A lysine projects from a helix of the target, a phage baseplate assembly protein from Enterobacteriaceae, with hydrophobic side chains beside it and the edge of a β-strand nearby. This was the site for a 75-residue minibinder. Every effect described here rests on a computed assessment of a predicted structure, and neither structures nor outcomes were measured.

Target sequence: MIGMDRRTGRAVSDTEQLISRLGQVMTTPKGARNRLRDFGSDVLKYYSANITPTTALLMKSAASDALTEPVNGLLDFECSKINIHPREAGCVMEFVGVFNGKTETVSVPLNV

Starting binder: SNYGKGVLLFQDDKGIEYLPYTSDKPISDEELEKKAKKVVKELGYEVINKIFSTMKLESGKDVPVIIFKIRKAEN

Co-folded model of the target and the binder:
């Protein structure tokens, strides 16, 4: 039904859409889109195979900056915390904030 | 240890600057925010956005971090 229920065009959920938007912004380097040169973030600029406390801090700063840029379309999410959790391959960025009046914890994997 | 550590990070359209903060007691997110707001006010800036985080030291301890996006205050 859901595969057929794409008939309605209704988004699966607002939270799933938020995860997708966050993922696009955090994995798109600024300048990668010709018509939207400010779209994206500098998160991957600081990303490396070995995430150090300093590079994690810079990645969080880049994510924080990107959240406030109107072109990124994330102003409906009032983020209050960002954490980075290293993984065997890449990392996971954890975002905690208010979305649609509820506190949400949203995770975005960065697998390079 | 009685030694508390935190990080204040400030960013604007020109770059990123961060400052270590130390105290003789553990530092709460609220204390870190109060300090960061004082610095911003003294510089004549305003806070656009606030994000809390943690930073893991080489010792394995987590320290609180506050990230302020700032801009020069309009008058």

The lysine was target Lys60. In the starting complex, the binder's third strand hydrogen-bonded to it and paired with the target strand at Ser80 and Ile82. Other binder strands covered the target helix around Leu57, Leu58 and Ser61. All substitutions below were made in the binder.

## Design 1: p.Ile51Lys

With p.Ile51Lys in the third strand, predicted affinity decreased relative to the start. The isoleucine had rested against target Cys79, Ser80, Lys81 and Ile82, whereas the lysine variant could not be placed reliably. Losing a branched hydrophobic group and bringing positive charge near target Lys81 may both have hurt.

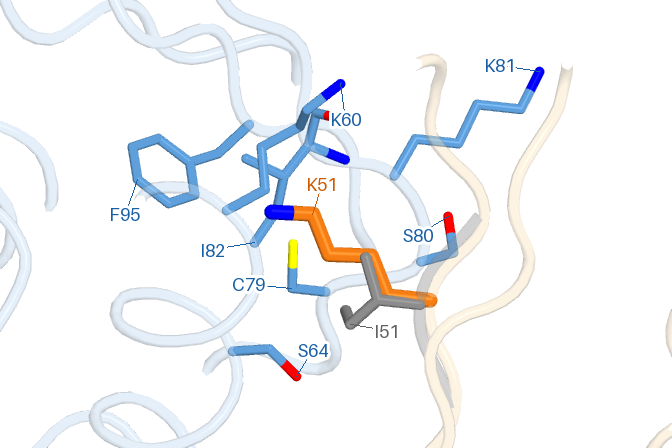
p.Ile51Lys overlaid on the earlier pose near target Cys79 to Ile82, with the old side chain gray, the new one orange and target residues blue. Here and below, any dashes link polar atoms that lie close in one sampled model; the description keeps to bonds found in a majority of the models.

## Design 2: p.Ser53Trp

The calculation disfavored p.Ser53Trp, further along the same strand, compared with the start. Serine had hydrogen-bonded to target Lys60, Asn83 and the Ile82 backbone. Tryptophan gave no dependable binding arrangement, plausibly because its large ring could not stand in for a small hydroxyl among those partners.

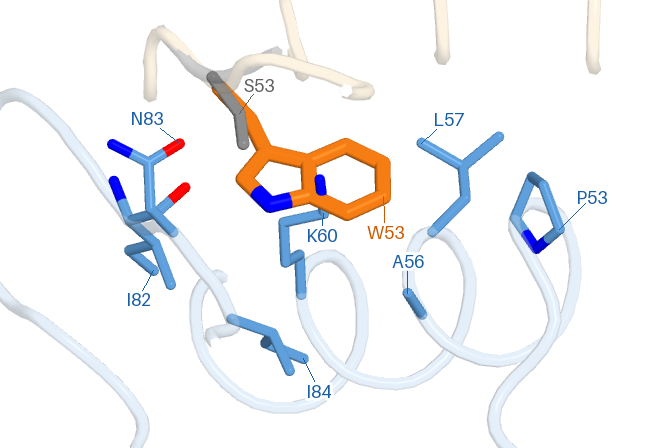
p.Ser53Trp overlaid on the earlier pose, near target Lys60, Ile82 and Asn83.

## Design 3: p.Asp62Ile

The fourth-strand substitution p.Asp62Ile made the binder much more likely to bind, by the model, and this became the best design so far. Neither residue touched the target consistently, so direct contacts did not explain the gain.

The binder did shift. Its Phe10 settled against target Leu57 and Leu58, and its Asp13 against target Lys45, while its Leu9 and Gln11 lost contact with target Ser61. Isoleucine suits β-strands better than aspartate and may have acted through the binder's own fold.

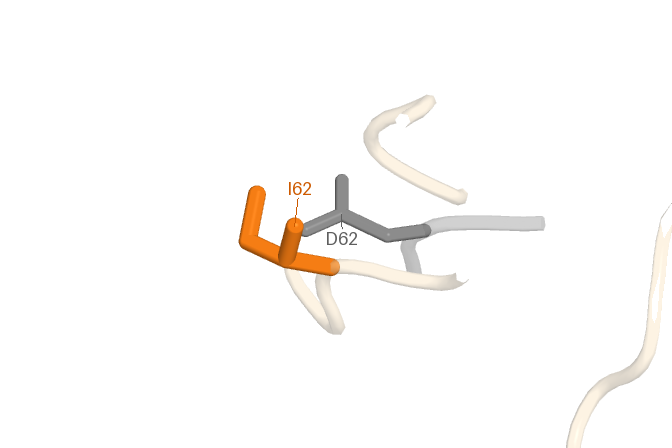
p.Asp62Ile, with no target residue near enough to be drawn.

## Design 4: p.Asp29Leu

Adding p.Asp29Leu, in the first helix, to design 3 sharply decreased predicted affinity. The aspartate had formed a salt bridge with target Lys81. Leucine has no charge to offer, and the model no longer settled on a trustworthy complex, suggesting that this charge pair helped to position the binder.

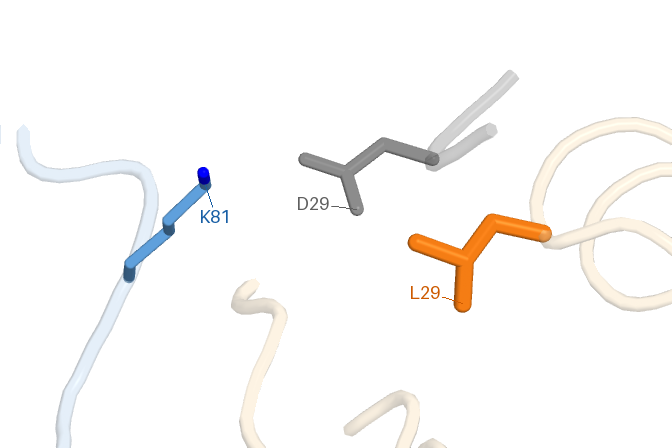
p.Asp29Leu beside target Lys81.

## Design 5: p.Ser53Arg

Against design 3, p.Ser53Arg was strongly disfavored by the calculation. Serine's hydrogen bonds to target Lys60, Ile82 and Asn83 gave way to an uncertain placement. Arginine can donate hydrogen bonds, but like tryptophan it was probably too large, and it also brought a like charge toward target Lys60.

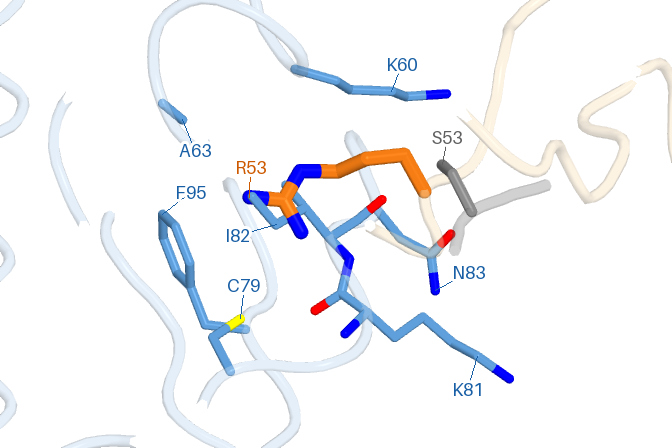
p.Ser53Arg overlaid on the earlier pose, among target Lys60, Lys81, Ile82 and Asn83.

## Design 6: p.Lys14Glu

By the model, the loop substitution p.Lys14Glu left the binder far less likely to bind than design 3. The lysine had lain near target Lys30 and Lys45 while forming a salt bridge with target Asp42. No convincing complex emerged with glutamate. Turning attraction to Asp42 into repulsion may have outweighed any benefit from the two target lysines.

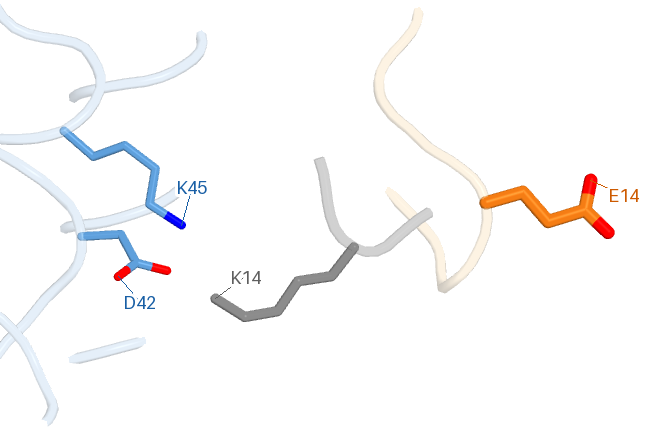
p.Lys14Glu overlaid on the earlier pose, with target Asp42 and Lys45.

## Design 7: p.Tyr18Lys

Predicted affinity decreased when p.Tyr18Lys was made in the second strand of design 3. Tyrosine had leaned on target Ser61 and hydrogen-bonded to target Asp65, but lysine found no lasting partner. Binder Phe10 and Asp13 lost their contacts too, while binder Leu9, Gln11 and Asn49 gained others. This partial return to the starting pattern suggested that the tyrosine supported the shifted arrangement.

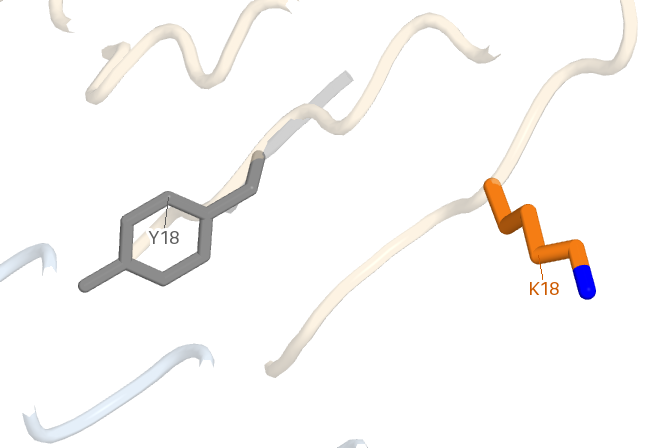
p.Tyr18Lys, with the old binder overlaid on the new pose and no target residue near enough to draw.

## Design 8: p.Ile67His

In the fourth strand, p.Ile67His was heavily disfavored by the calculation relative to design 3. Isoleucine had fitted against target Leu57 and Lys60, and with histidine the binder's position became uncertain. A leucine and the hydrocarbon stem of a lysine offer a greasy surface, which probably suited isoleucine better than a polar ring.

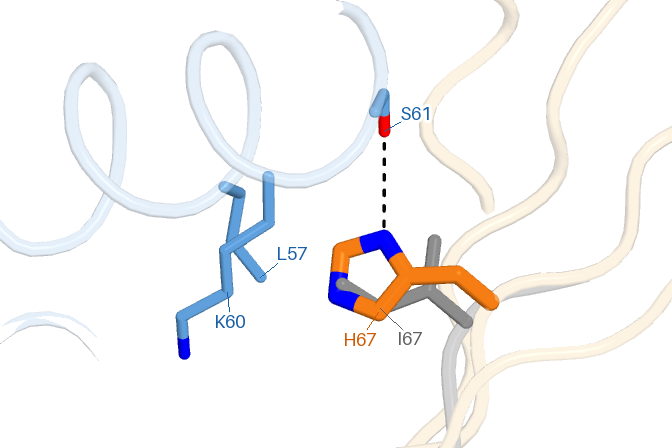
p.Ile67His with target Leu57, Lys60 and Ser61.

## Design 9: p.Val65Gln

With p.Val65Gln, also in the fourth strand, predicted affinity increased over design 3. Valine had made no persistent contact with the target. The longer glutamine reached target Lys60 and formed a hydrogen bond, the likely source of the gain, since an amide oxygen pairs well with a lysine's amino group. The best design so far now carried p.Asp62Ile and p.Val65Gln.

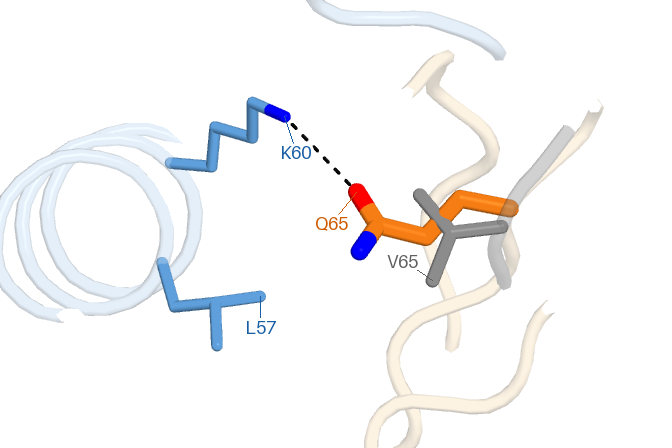
p.Val65Gln with target Leu57 and Lys60.

## Design 10: p.Tyr18Arg

The model rated p.Tyr18Arg much less likely to bind than design 9. Arginine kept neither of tyrosine's contacts, with target Ser61 and Asp65. Binder Phe10 left the target leucines, and binder Asp13 lost its salt bridge to target Lys45. New contacts from binder Leu9, Gln11 and Ile16 apparently did not compensate. As with lysine, a flexible, charged chain seemed a poor replacement for the ring.

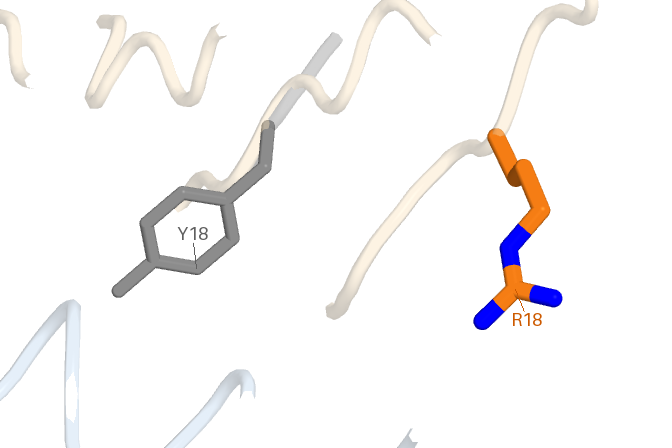
p.Tyr18Arg, with the old binder overlaid on the new pose and no target residue within drawing range.

## Design 11: p.Phe52Tyr

The third-strand substitution p.Phe52Tyr left predicted affinity about level with design 9, which was retained. Both residues formed backbone hydrogen bonds with target Ser80 and Ile82 and lay against target Ser80 and Lys81. The added hydroxyl found no partner on the target.

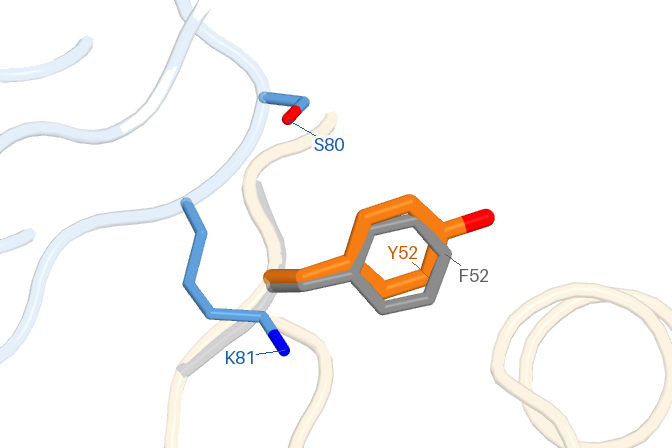
p.Phe52Tyr beside target Ser80 and Lys81.

## Design 12: p.Lys69Glu

Predicted affinity fell far below that of design 9 with p.Lys69Glu in the fourth strand. Lysine had formed a salt bridge with target Asp65, whereas glutamate set a negative charge beside that same acid. The switch from attraction to repulsion was the simplest explanation.

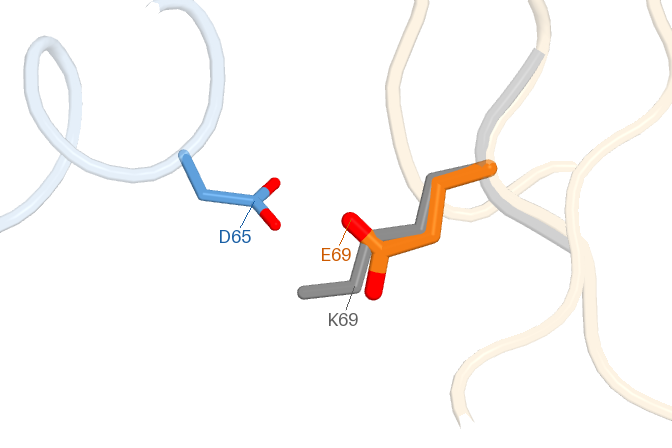
p.Lys69Glu beside target Asp65.

## Design 13: p.Phe52Thr

The calculation strongly disfavored p.Phe52Thr against design 9. Threonine preserved the strand pairing and even added a hydrogen bond to the target Ser80 backbone, but it lost the ring's packing against target Ser80 and Lys81. Nonpolar coverage appeared to be worth more here than an extra polar bond.

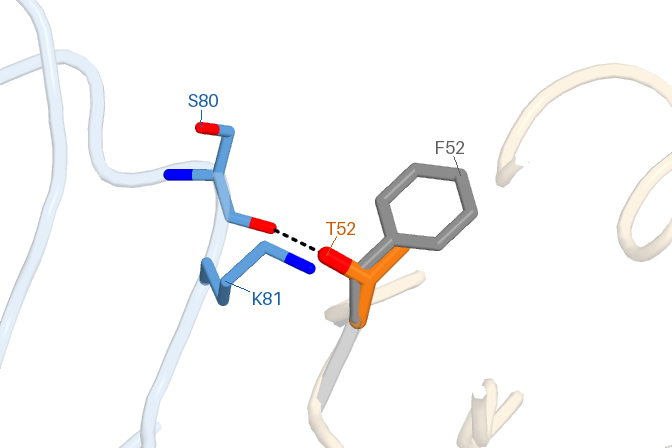
p.Phe52Thr beside target Ser80 and Lys81.

## Design 14: p.Ser53Asp

With p.Ser53Asp, the binder was far less likely to bind than design 9, by the model. Aspartate might have paired with target Lys60, yet no reliable complex was predicted. Unlike serine, it cannot donate a side-chain hydrogen bond to the target Ile82 backbone. Taken with tryptophan and arginine, this pointed to a need for both small size and a hydroxyl.

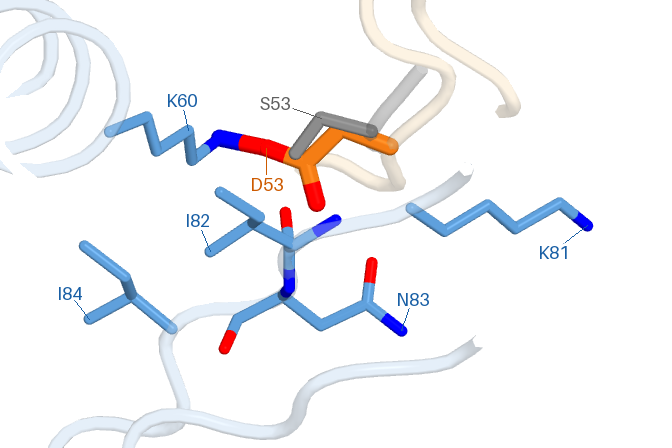
p.Ser53Asp among target Lys60, Ile82 and Asn83.

## Design 15: p.Tyr18Ile

Relative to design 9, p.Tyr18Ile decreased predicted affinity. Isoleucine touched target Leu57 instead of Ser61 and Asp65. Binder Leu9 also met that leucine, but binder Phe10 lost its packing and binder Asp13 its salt bridge. Hydrophobic character alone seemed insufficient to hold the arrangement.

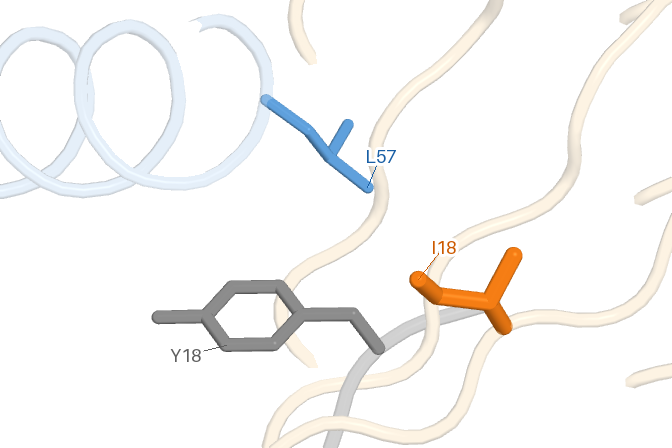
p.Tyr18Ile near target Leu57, with the old binder overlaid on the new pose.

## Design 16: p.Pro20Ala

The second-strand substitution p.Pro20Ala was favored by the calculation over design 9 and was carried forward in the best design so far. Alanine contacted target Leu57, as proline had. Elsewhere, the backbone of binder Asp13 gained a hydrogen bond to target Tyr46, and binder Lys69 came to rest against target Asp65. Proline lacks a backbone NH and distorts strands, so replacing it may have let the sheet settle more closely.

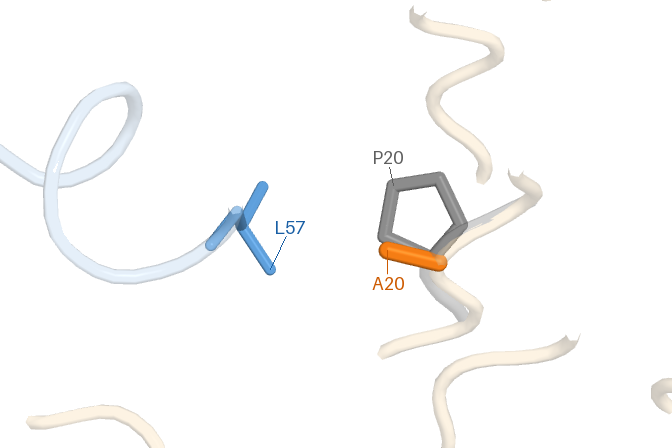
p.Pro20Ala beside target Leu57.

## Design 17: p.Tyr18Phe

By the model, p.Tyr18Phe was about as likely to bind as design 16, and it was not kept. Phenylalanine stayed against target Ser61 without the hydrogen bond to target Asp65, and binder Asp13 came near the like-charged target Asp42. Given the losses with lysine, arginine and isoleucine, the aromatic ring appeared to matter more than its hydroxyl.

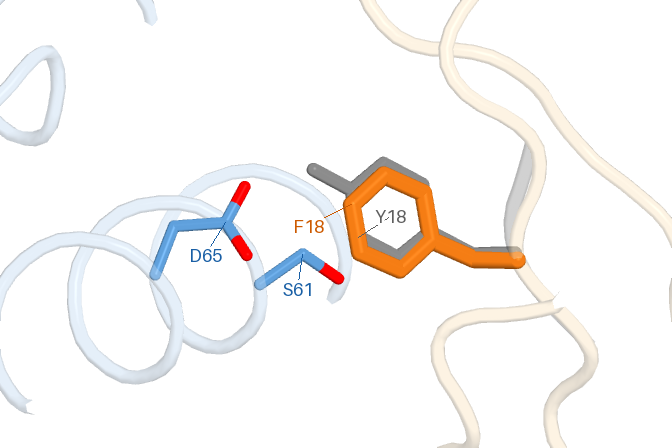
p.Tyr18Phe with target Ser61 and Asp65.

## Design 18: p.Phe52Leu

Predicted affinity hardly changed with p.Phe52Leu, so design 16 remained the best design so far. Leucine kept the strand pairing and the packing against target Lys81, though not against Ser80. Binder Tyr3 met target Pro53, and binder Asp13 approached target Asp42. The contrast with threonine suggested that a hydrophobic side chain reaching target Lys81 was enough.

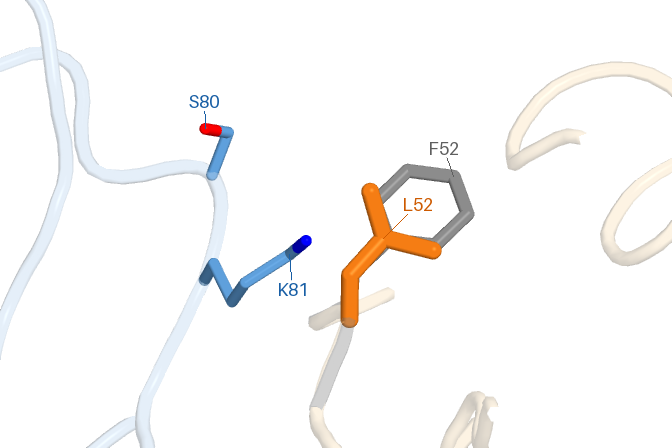
p.Phe52Leu beside target Ser80 and Lys81.

## Design 19: p.Phe52Tyr

Made this time on design 16, p.Phe52Tyr was neither favored nor disfavored by the calculation and was not carried forward. The backbone bonds to target Ser80 and Ile82 persisted, as did the ring's contacts with target Ser80 and Lys81. The hydroxyl again seemed to add nothing.

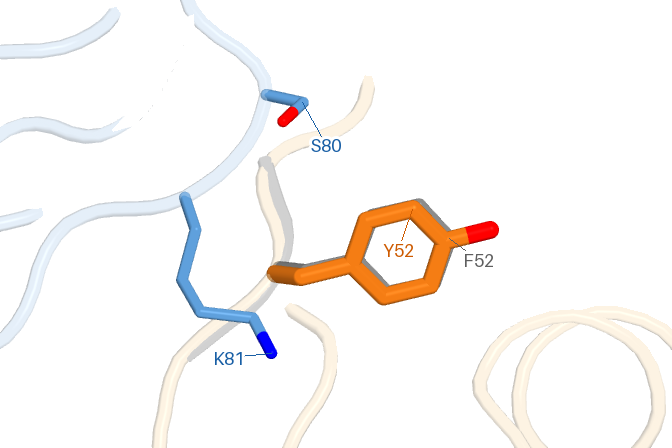
p.Phe52Tyr with target Ser80 and Lys81.

## The best design overall

Design 16 ranked highest, combining p.Pro20Ala, p.Asp62Ile and p.Val65Gln. Its interface was predicted with confidence, and by the model it was much more likely to bind than the start.

Final binder: SNYGKGVLLFQDDKGIEYLAYTSDKPISDEELEKKAKKVVKELGYEVINKIFSTMKLESGKIVPQIIFKIRKAEN

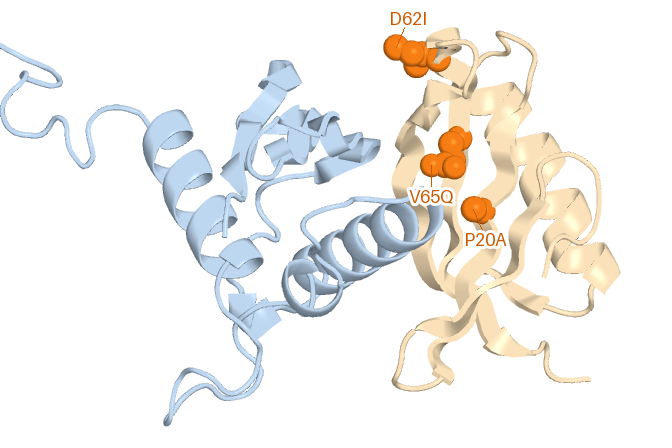
The whole final complex, with the target pale blue, the binder pale orange and side chains that differ from the start as orange spheres.

## What this target wanted from a binder

The predictions favored a binder strand paired with target Ser80 and Ile82, carrying hydrophobic Ile51, a sizeable hydrophobic or aromatic residue at 52 (Phe, Tyr or Leu) and the small hydroxyl of Ser53. Target Lys60 was best met with both polar partners, binder Ser53 and Gln65, and nonpolar packing from binder Ile67.

Along the target helix, the calculation preferred an aromatic ring at binder position 18 and alanine over proline at 20, in an arrangement that set binder Phe10 on target Leu57 and Leu58. Isoleucine was strongly preferred to aspartate at binder position 62, despite making no lasting contact. The favored charge pairs joined binder Lys14 to target Asp42, binder Asp29 to target Lys81 and binder Lys69 to target Asp65.

By these predictions, the binder changes to avoid were removing or reversing those charges, or introducing lysine at 51, threonine at 52, a bulky or charged residue at 53, histidine at 67, or a basic or aliphatic residue at 18.